Side-chain changes in an antibody Fv against uroporphyrin-III C-methyltransferase

The site on uroporphyrin-III C-methyltransferase posed a mixed chemical problem. Arginines and lysines lay beside aromatic side chains and exposed loop backbone, so a binder had to accommodate charge, nonpolar surface and hydrogen-bonding groups close together. All structures and outcomes described here were computed, and none was measured.

Target sequence: MIQVKRIYDSVTEDDGYRVLIDRLWPRGFSKEDAKVDLWMKEIAPSTELRKWFHHDPDKWMEFQQRYKDELVNKKELIDQLLKLEKEKKVITLLFSAKDREKNQAMVLIEVLRDKV

Starting design: VH: QVQLVQSGAEVKKPGASVKVSCKASGYTFTDDDIHWVRQAPGQGLEWMGYIDPDDGYTNYHQNFKDRVTMTRDTSISTAYMELSRLRSDDTAVYYCARSEPDDEEQYPLDPWGQGTTVTVSS VL: DIVMSQSPSSLSASVGDRVTITCKSSQSLSVDPDEPDYLAWYQQKPGKSPKLLIYWADKRASGVPDRFSGSGSGTDFTLTISSLQPEDFATYYCQQLFMAYTFGQGTKLEIK

Predicted complex (target, then binder):
Amino acid sequence: MIQVKRIYDSVTEDDGYRVLIDRLWPRGFSKEDAKVDLWMKEIAPSTELRKWFHHDPDKWMEFQQRYKDELVNKKELIDQLLKLEKEKKVITLLFSAKDREKNQAMVLIEVLRDKV
Amino acid sequence: QVQLVQSGAEVKKPGASVKVSCKASGYTFTDDDIHWVRQAPGQGLEWMGYIDPDDGYTNYHQNFKDRVTMTRDTSISTAYMELSRLRSDDTAVYYCARSEPDDEEQYPLDPWGQGTTVTVSS
Amino acid sequence: DIVMSQSPSSLSASVGDRVTITCKSSQSLSVDPDEPDYLAWYQQKPGKSPKLLIYWADKRASGVPDRFSGSGSGTDFTLTISSLQPEDFATYYCQQLFMAYTFGQGTKLEIK
């Protein structure tokens, strides 16, 4: 099972293995308090793509395609997430963005589900 | 002009609580985080936590999380920090400071309030 | 927490001197070559609140004189005052903006 969750939401046992997929660490969290099992920052959108998107809804469709294009070159990281799901049973992709629908985690989970 | 104006000095006894206010002006209060930082006499700066005034989300440093409460009143653009079960080593100047939200970059603290002296003595 | 260590703890200098203050973090503040290093410098004069000087290791805040500059990356950072002025005698703090925000212990700059 692969699920997504905003990192600022409460931690629960249902989260399973917690993977942060932001390039930046969530503001104000110590490493201990974040309860992140793996920080996979290299799977996040490139800095150039992230800053170009700037959470602009008008850019959402193009962002999705550009991030999918970046993920083509990150097969090892995708394979690692698929392996973690098999081993851990539940993994949660953590993101910081306030927009719960138009963020990189929604793109990544779509890509992962297409490969299962 | 962005400005943070804090409440006046407080004298407290051990075991009491103190609540410091920080009134913001010159920007949209709900757009930016308000941090709290304290400085004991002759000592350095200690980050206590922040509040996001938009939704009231708070993040407290481990050393304070069982005694500090940060709140806001958006109708008067004011943030509050309350510290309970005061000890003599809580004697410090308490500052509020603004930072921009972080999902693009991590921003510094600018500006700072003028500070509020809290003295805890038996 | 990321420990921020400043050096020296205090220093005496004359007007016109070049001054350097260092800040070392217990772990790297570099996220990526395309991202800034998340380190800030503040100036605090007696009885006053801190004032932002430098952010993202090397960016000068608005209204800060050109004689202030920041440099460094990863774990090692430097604040430089190229020609010390009378108003620059103060305590200087670094701060990491990467995780759970921590400050250095401060460097007191005194007149010689």
């Amino acid at each position: 099972m692969i699920q997504v969750k905003r990192i600022y939401d409460s931690v629960t046992e249902d989260d399973g293995y917690r993977v942060l997929i932001d390039r930046l660490w969530p503001r104000g969290f110590s490493k201990e308090d974040a309860k992140v099992d793996l920080w996979m920052k290299e799977i996040a959108p490139s800095t150039e793509l992230r800053k170009w998107f700037h959470h602009d809804p008008d850019k959402w469709m193009e962002f999705q395609q550009r991030y999918k294009d970046e993920l083509v070159n990150k097969k090892e990281l995708i394979d690692q997430l698929l392996k973690l799901e098999k081993e851990k049973k539940v993994i949660t992709l953590l993101f910081s963005a306030k927009d719960r629908e138009k963020n990189q985690a929604m793109v990544l989970i779509e890509v992962l589900r297409d490969k299962v | 002009q962005v400005q943070l104006v804090q409440s006046g000095a407080e004298v407290k006894k051990p075991g009491a609580s103190v609540k410091v206010s920080c009134k913001a002006s010159g920007y949209t209060f709900t757009d930016d985080d308000i941090h709290w930082v304290r400085q004991a006499p002759g000592q350095g700066l200690e980050w206590m936590g922040y509040i996001d005034p938009d939704d009231g989300y708070t993040n407290y440093h481990q050393n304070f999380k069982d005694r500090v409460t940060m709140t806001r009143d958006t109708s008067i653009s004011t943030a509050y920090m309350e510290l309970s079960r005061l000890r003599s080593d809580d004697t410090a100047v308490y500052y509020c400071a603004r930072s921009e939200p972080d999902d693009e970059e991590q921003y510094p603290l600018d500006p700072w309030g003028q500070g509020t002296t809290v003295t805890v003595s038996s | 927490d990321i420990v921020m260590s400043q050096s020296p703890s205090s220093l005496s200098a004359s007007v016109g001197d070049r001054v350097t203050i260092t800040c070392k973090s217990s772990q790297s503040l570099s996220v990526d070559p395309d991202e800034p290093d998340y380190l800030a410098w503040y100036q605090q004069k007696p009885g006053k609140s801190p004032k932002l000087l430098i952010y993202w290791a090397d960016k000068r805040a608005s209204g800060v004189p050109d004689r202030f500059s920041g440099s460094g990356s990863g774990t090692d950072f430097t604040l430089t005052i190229s020609s010390l002025q009378p108003e620059d005698f103060a305590t200087y703090y670094c701060q990491q903006l990467f995780m759970a925000y921590t400050f250095g212990q401060g460097t007191k700059l005194e007149i010689k």

Numbering ran sequentially along each chain. Binder residues were labelled VH or VL, and numbered residues without a chain label belonged to the target. Each candidate was made from and compared with the baseline, the best design up to that point.

The first candidate had asparagine in place of VH Tyr57, isoleucine in place of VL Glu35 and phenylalanine in place of VL Tyr101. VH Tyr57 had rested on Tyr8, VL Glu35 had contacted Leu24 and Thr47 and paired with Arg50, and VL Tyr101 had grazed Arg27 and Gly28. Predicted affinity was essentially unchanged, and the baseline stood. The isoleucine lay against Arg23 and Leu24, perhaps offsetting the lost salt bridge and Tyr8 contact.

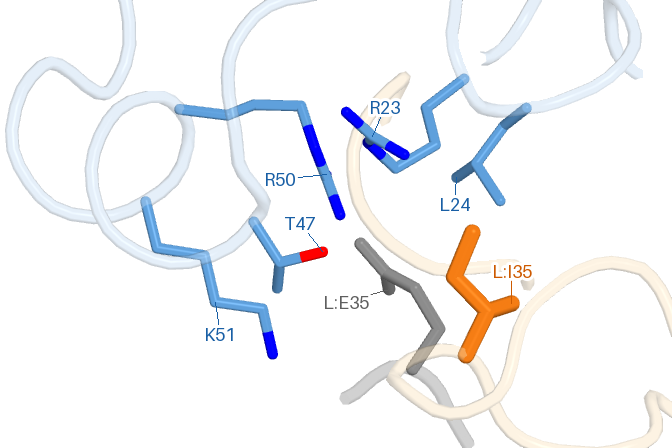
Isoleucine in place of VL Glu35 near Arg23, Leu24, Thr47 and Arg50, with the old side chain gray, the new one orange and target residues blue. Dashes in these pictures mark polar contacts in a single prediction; only those that persist from model to model count as bonds in the text.

Next came proline in place of VH Tyr57, tyrosine in place of VL Phe98 and arginine in place of VL Tyr101. The originals had touched Tyr8, Trp39 and, faintly, Arg27 and Gly28, respectively. Predicted affinity decreased sharply. The proline only brushed Arg6, the new tyrosine shifted to Trp25, and the arginine found no steady partner. Lost aromatic packing or added positive charge near Arg27 may have contributed.

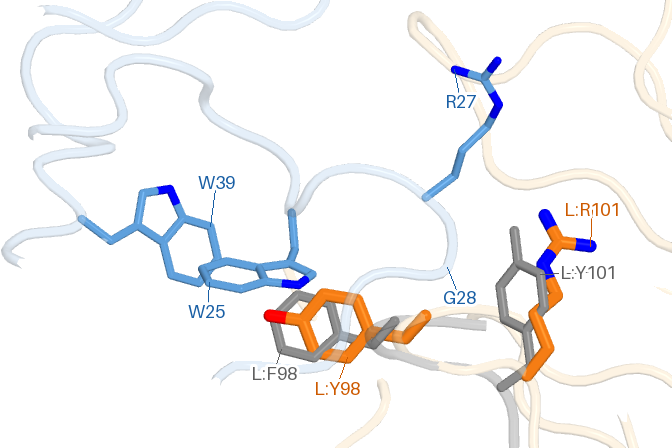
Tyrosine in place of VL Phe98 and arginine in place of VL Tyr101, with Trp25, Arg27 and Trp39.

Another candidate combined proline in place of VH Gln106, serine in place of VL Met99 and glycine in place of VL Ala100. The glutamine had hydrogen-bonded to the Trp25 backbone, the methionine had lain against Trp25, and the alanine had touched Ser30 and shared a backbone hydrogen bond with Phe29. These changes were expected to reduce affinity greatly. The complex could not be modelled reliably, so no new contacts were available to explain why.

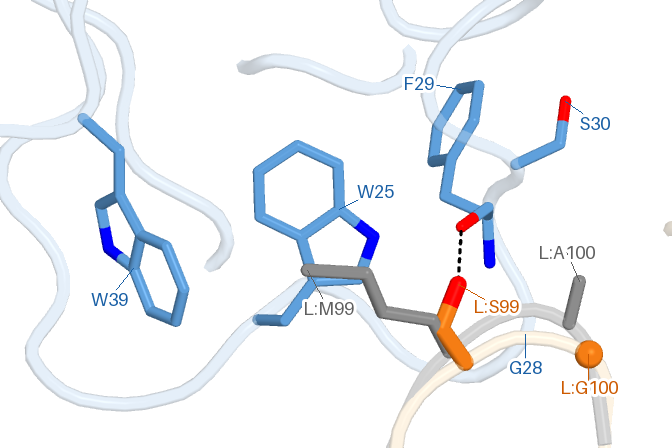
Serine in place of VL Met99 and glycine in place of VL Ala100, with Trp25, Phe29 and Ser30.

Alanine in place of VH Asn59 was tested alone. The asparagine had sat against Gly28 and hydrogen-bonded to its backbone. Predicted affinity decreased. Alanine scarcely reached Gly28, which suggested that the longer, hydrogen-bonding amide helped hold this exposed backbone.

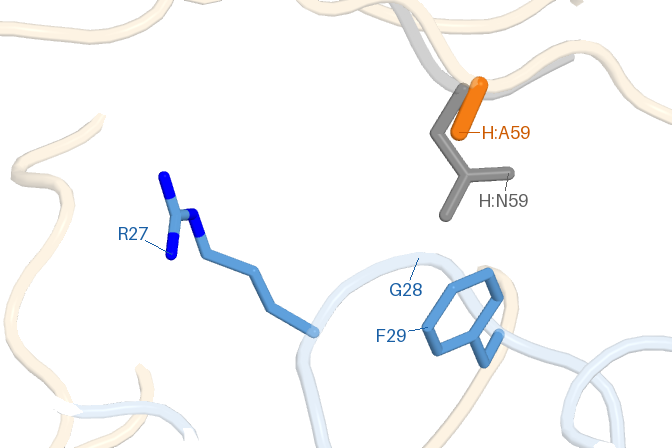
Alanine in place of VH Asn59, beside Arg27, Gly28 and Phe29.

Aspartate in place of VH Asn59 was then paired with aspartate in place of VL Ala100, altering the partners of Gly28, Phe29 and Ser30. A large decrease in predicted affinity followed. The VH aspartate lay near the like charge of the target's Asp33, and the VL aspartate lacked the backbone bond to Phe29. VH Tyr50 also lost its bond to Arg27. Repulsion and lost hydrogen bonds were both plausible causes.

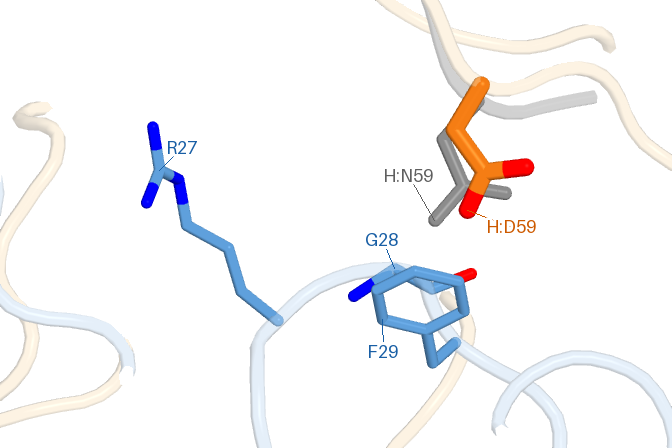
Aspartate in place of VH Asn59, beside Arg27, Gly28 and Phe29.

Glycine in place of VL Met99 altered a side chain that had leaned on Trp25. This was expected to reduce affinity. The glycine formed a backbone hydrogen bond with Gly28, but that apparently did not make up for the missing nonpolar contact with the tryptophan.

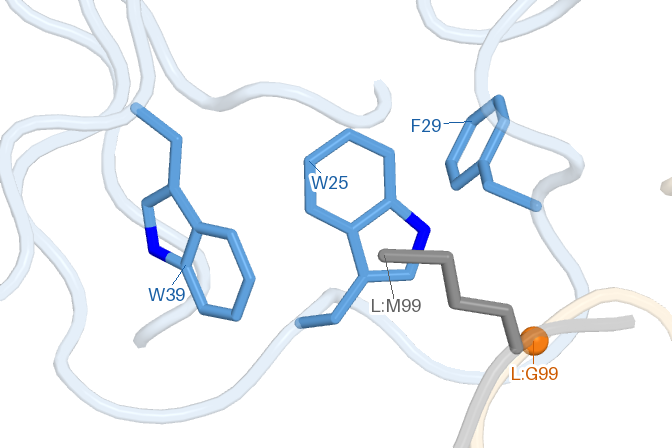
Glycine in place of VL Met99, with Trp25, Phe29 and Trp39.

The next candidate had glutamate in place of VH Tyr50, which had lain along Arg27 and hydrogen-bonded to its backbone. Predicted affinity decreased. The glutamate formed a salt bridge with Arg27, and nearby VH residues gained contacts to that arginine, but VH Asp52 lost its own bridge to it. Exchanging one ion pair for another probably did not repay the loss of the ring and its hydrogen bond.

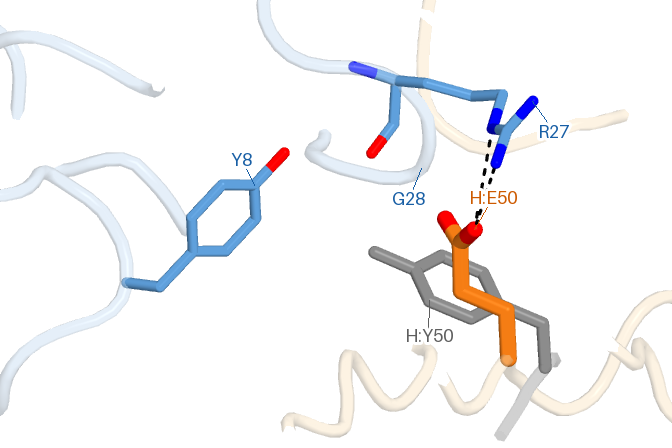
Glutamate in place of VH Tyr50, with Tyr8, Arg27 and Gly28.

Phenylalanine in place of VH Tyr57 came with aspartate in place of VH Glu104. The tyrosine had touched Tyr8, while the glutamate had paired with Arg50 and hydrogen-bonded to His54 and His55. Predicted affinity increased, and both changes entered the baseline. The phenylalanine met Phe29 as well as Tyr8. The aspartate kept the salt bridge and His54 bond and now also packed against Arg50. A closer fit at either position could have been responsible.

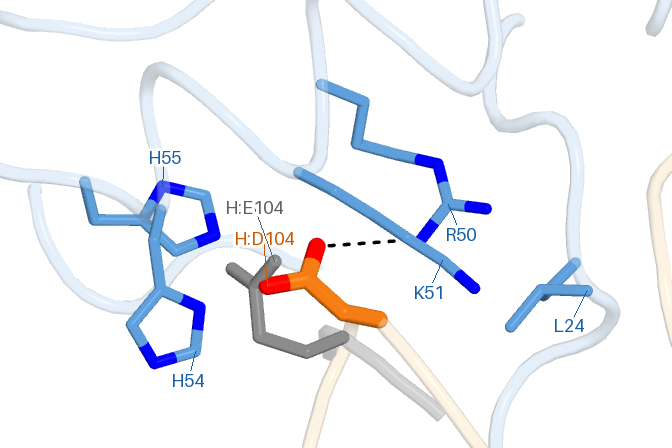
Aspartate in place of VH Glu104, with Arg50, His54 and His55.

The following candidate carried arginine in place of VH Asp54, glutamine in place of VH Pro101 and glycine in place of VH Asp102. In the baseline, these had respectively paired with Lys98, pressed against Arg27 and brushed His54. Predicted affinity held about level, and the changes were not kept. The arginine brought like charge near Lys98, while the glutamine hydrogen-bonded to that lysine and still touched Arg27, so opposing effects may have cancelled.

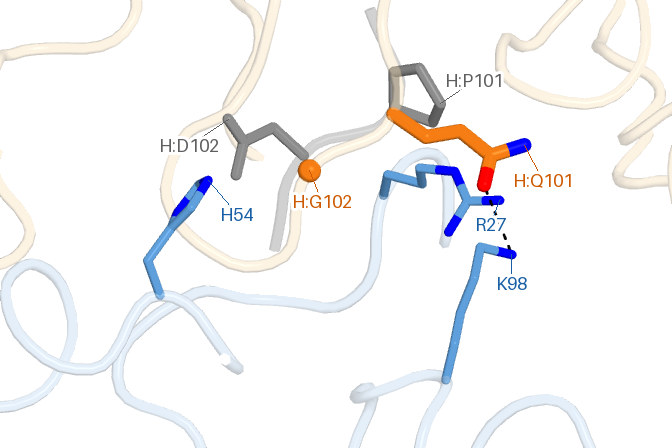
Glutamine in place of VH Pro101 and glycine in place of VH Asp102, with Arg27, His54 and Lys98.

Histidine in place of VH Tyr50 was combined with serine in place of VH Asp104. The tyrosine had held Arg27, and the aspartate had engaged Arg50 and His54. The pair was expected to reduce affinity. Histidine made only glancing contact with Arg27 and Gly28, while serine preserved hydrogen bonds to Arg50 and His54 without the salt bridge or packing. Either loss could have mattered.

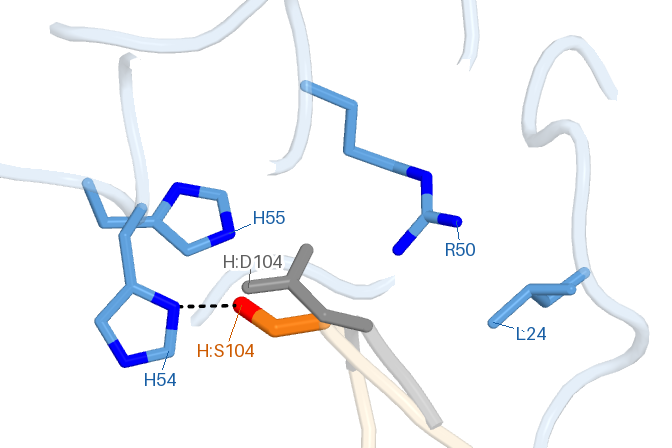
Serine in place of VH Asp104, with Arg50, His54 and His55.

Tryptophan in place of VL Tyr38 enlarged a ring that had rested on Leu24. There was little change in predicted affinity, and the tyrosine stayed. The tryptophan also met Leu24, while neighbouring contacts were both gained and lost. Either aromatic ring appeared able to cover the leucine.

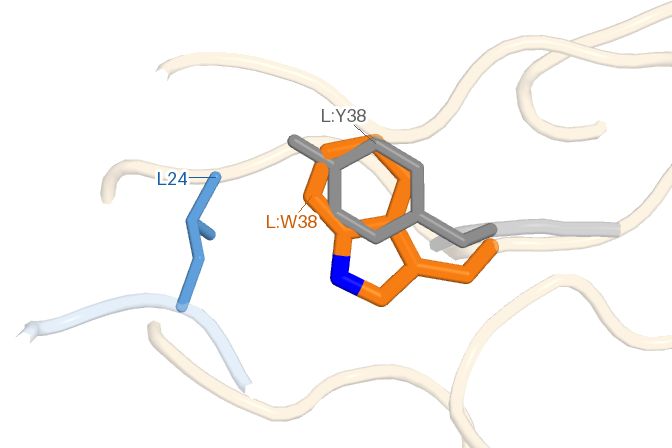
Tryptophan in place of VL Tyr38, beside Leu24.

One candidate introduced lysine in place of VH Glu100, lysine in place of VH Gln106 and phenylalanine in place of VH Leu109. Only the glutamine had made steady target contact, a hydrogen bond to the Trp25 backbone. The combination was expected to enhance affinity and became the baseline. VH Lys106 kept that bond, and the other two still had no steady partner. VH Tyr50, VH Asn59 and VL Ala100 gained packing against Gly28, although the alanine left Ser30. The effect may have been indirect, through the shape of the third VH loop, and no single change could be credited.

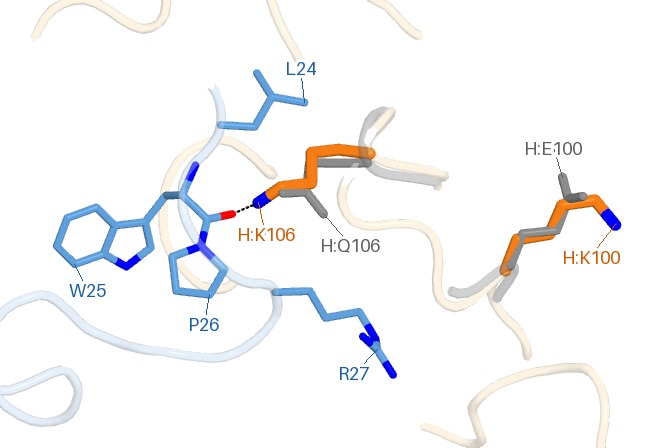
Lysines in place of VH Gln106 and VH Glu100, with Leu24, Trp25, Pro26 and Arg27.

Glycine in place of VL Ala100 was then examined alone. The alanine had touched Gly28 and shared a backbone hydrogen bond with Phe29. Predicted affinity decreased. Because the hydrogen bond survived, the methyl group probably mattered, either by packing against the target loop or by restraining the binder's backbone.

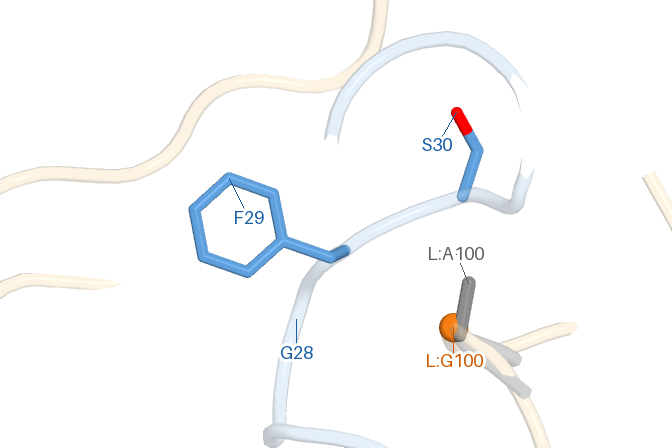
Glycine in place of VL Ala100, with Gly28, Phe29 and Ser30.

Leucine in place of VH Phe57 altered the contact with Tyr8 and Phe29. Affinity was predicted to remain about the same, and phenylalanine was retained. The leucine reached only Tyr8, implying that neither an aromatic ring nor the Phe29 contact was essential here.

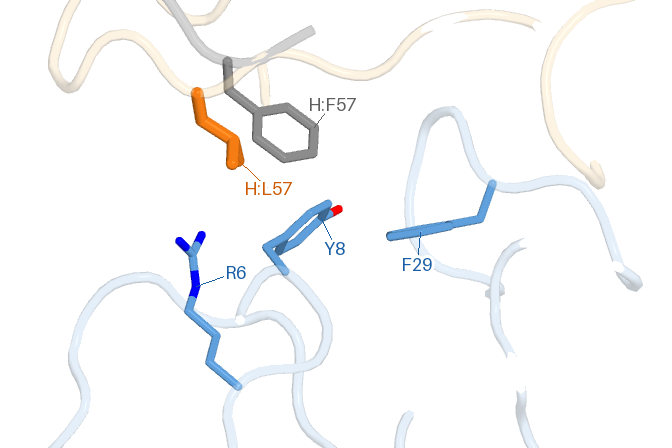
Leucine in place of VH Phe57, with Arg6, Tyr8 and Phe29.

A further candidate had proline in place of VH Asn59, glycine in place of VH Asp104 and leucine in place of VL Phe98. The asparagine had bonded to Gly28, the aspartate had engaged Arg50 and His55, and the phenylalanine had lain on Trp39. Predicted affinity decreased steeply. Proline made no steady contact, glycine kept only a backbone bond to Arg50, and leucine merely grazed Trp25. VH Tyr50 and VH Asp52 also lost their bonds to Arg27, so the cost was probably spread over several positions.

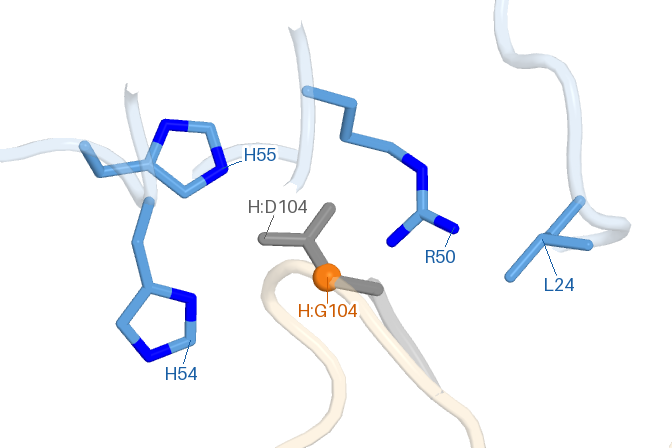
Glycine in place of VH Asp104, with Arg50, His54 and His55.

Tyrosine in place of VH Asp33 was tried with tryptophan in place of VH Asp54 and leucine in place of VL Tyr101. The originals had respectively formed a salt bridge with Arg27, brushed Lys98 and rested on Gly28. Together the changes were expected to reduce affinity severely. The new tyrosine lay against Lys98, the tryptophan hardly reached it, and the leucine met Arg27. Although Arg27 gained other contacts, it lost its bridges to VH Asp33 and VH Asp52 and its bond to VH Tyr50, which likely left its charge poorly compensated.

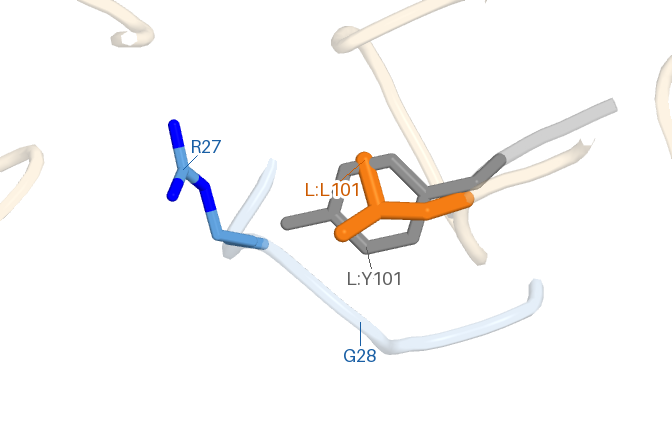
Leucine in place of VL Tyr101, with Arg27 and Gly28.

Alanine in place of VH Pro101 changed a residue that had pressed against Arg27. Predicted affinity increased, and the change was kept. The alanine only skimmed Arg27, while VH Lys106 gained packing against Trp25 and VL Met99 against Trp39. Some packing at Gly28 and Lys51 was lost. Removing the proline ring may have let the loop settle more favorably, although the alanine's own contacts did not explain the gain.

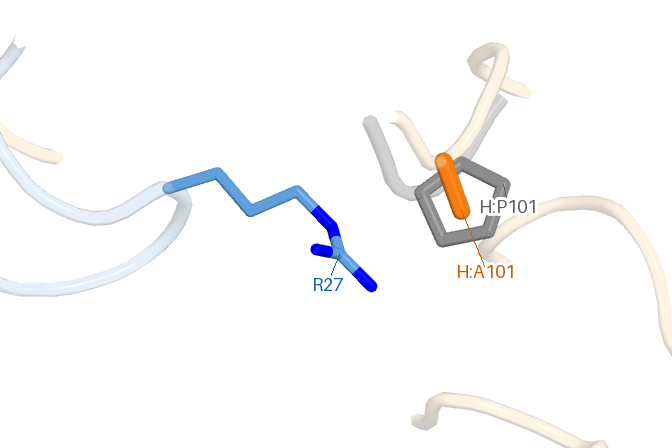
Alanine in place of VH Pro101, beside Arg27.

This candidate was the best overall, with a confidently modelled interface and a predicted affinity far above that of the start. It carried VH Phe57, VH Lys100, VH Ala101, VH Asp104, VH Lys106 and VH Phe109, with VL unchanged.

Final design: VH: QVQLVQSGAEVKKPGASVKVSCKASGYTFTDDDIHWVRQAPGQGLEWMGYIDPDDGFTNYHQNFKDRVTMTRDTSISTAYMELSRLRSDDTAVYYCARSKADDDEKYPFDPWGQGTTVTVSS VL: DIVMSQSPSSLSASVGDRVTITCKSSQSLSVDPDEPDYLAWYQQKPGKSPKLLIYWADKRASGVPDRFSGSGSGTDFTLTISSLQPEDFATYYCQQLFMAYTFGQGTKLEIK

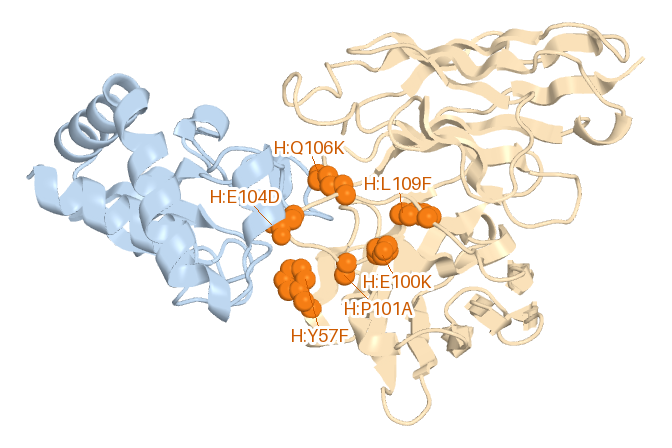
The final complex, with the target pale blue, the binder pale orange and the side chains that differ from the start as orange spheres.

Overall, the predictions favored a binder that followed the target's backbone from Trp25 to Ser30. That meant a hydrogen-bonding aromatic at VH Tyr50, a neutral amide at VH Asn59, a nonpolar side chain at VL Met99 and a methyl group at VL Ala100, each supported by a single change. They also favored alanine over proline at VH position 101. The best design placed acids at the basic residues, with VH Asp33, VH Asp52 and VH Asp103 at Arg27, and VH Asp104 and VL Glu35 at Arg50. It also kept a hydrogen-bond donor, VH Lys106, at Trp25 and an aromatic ring, VL Phe98, on Trp39, although none of these acids or other contacts was tested alone.

The predictions tolerated leucine at VH position 57 and tryptophan at VL position 38. They disfavored glycine at VL positions 99 and 100, and combinations that stripped acidic partners from Arg27 or put proline at VH positions 57, 59 or 106. Despite the site's positive charge, they also disfavored acids in place of the residues that held the target's backbone from Arg27 to Phe29.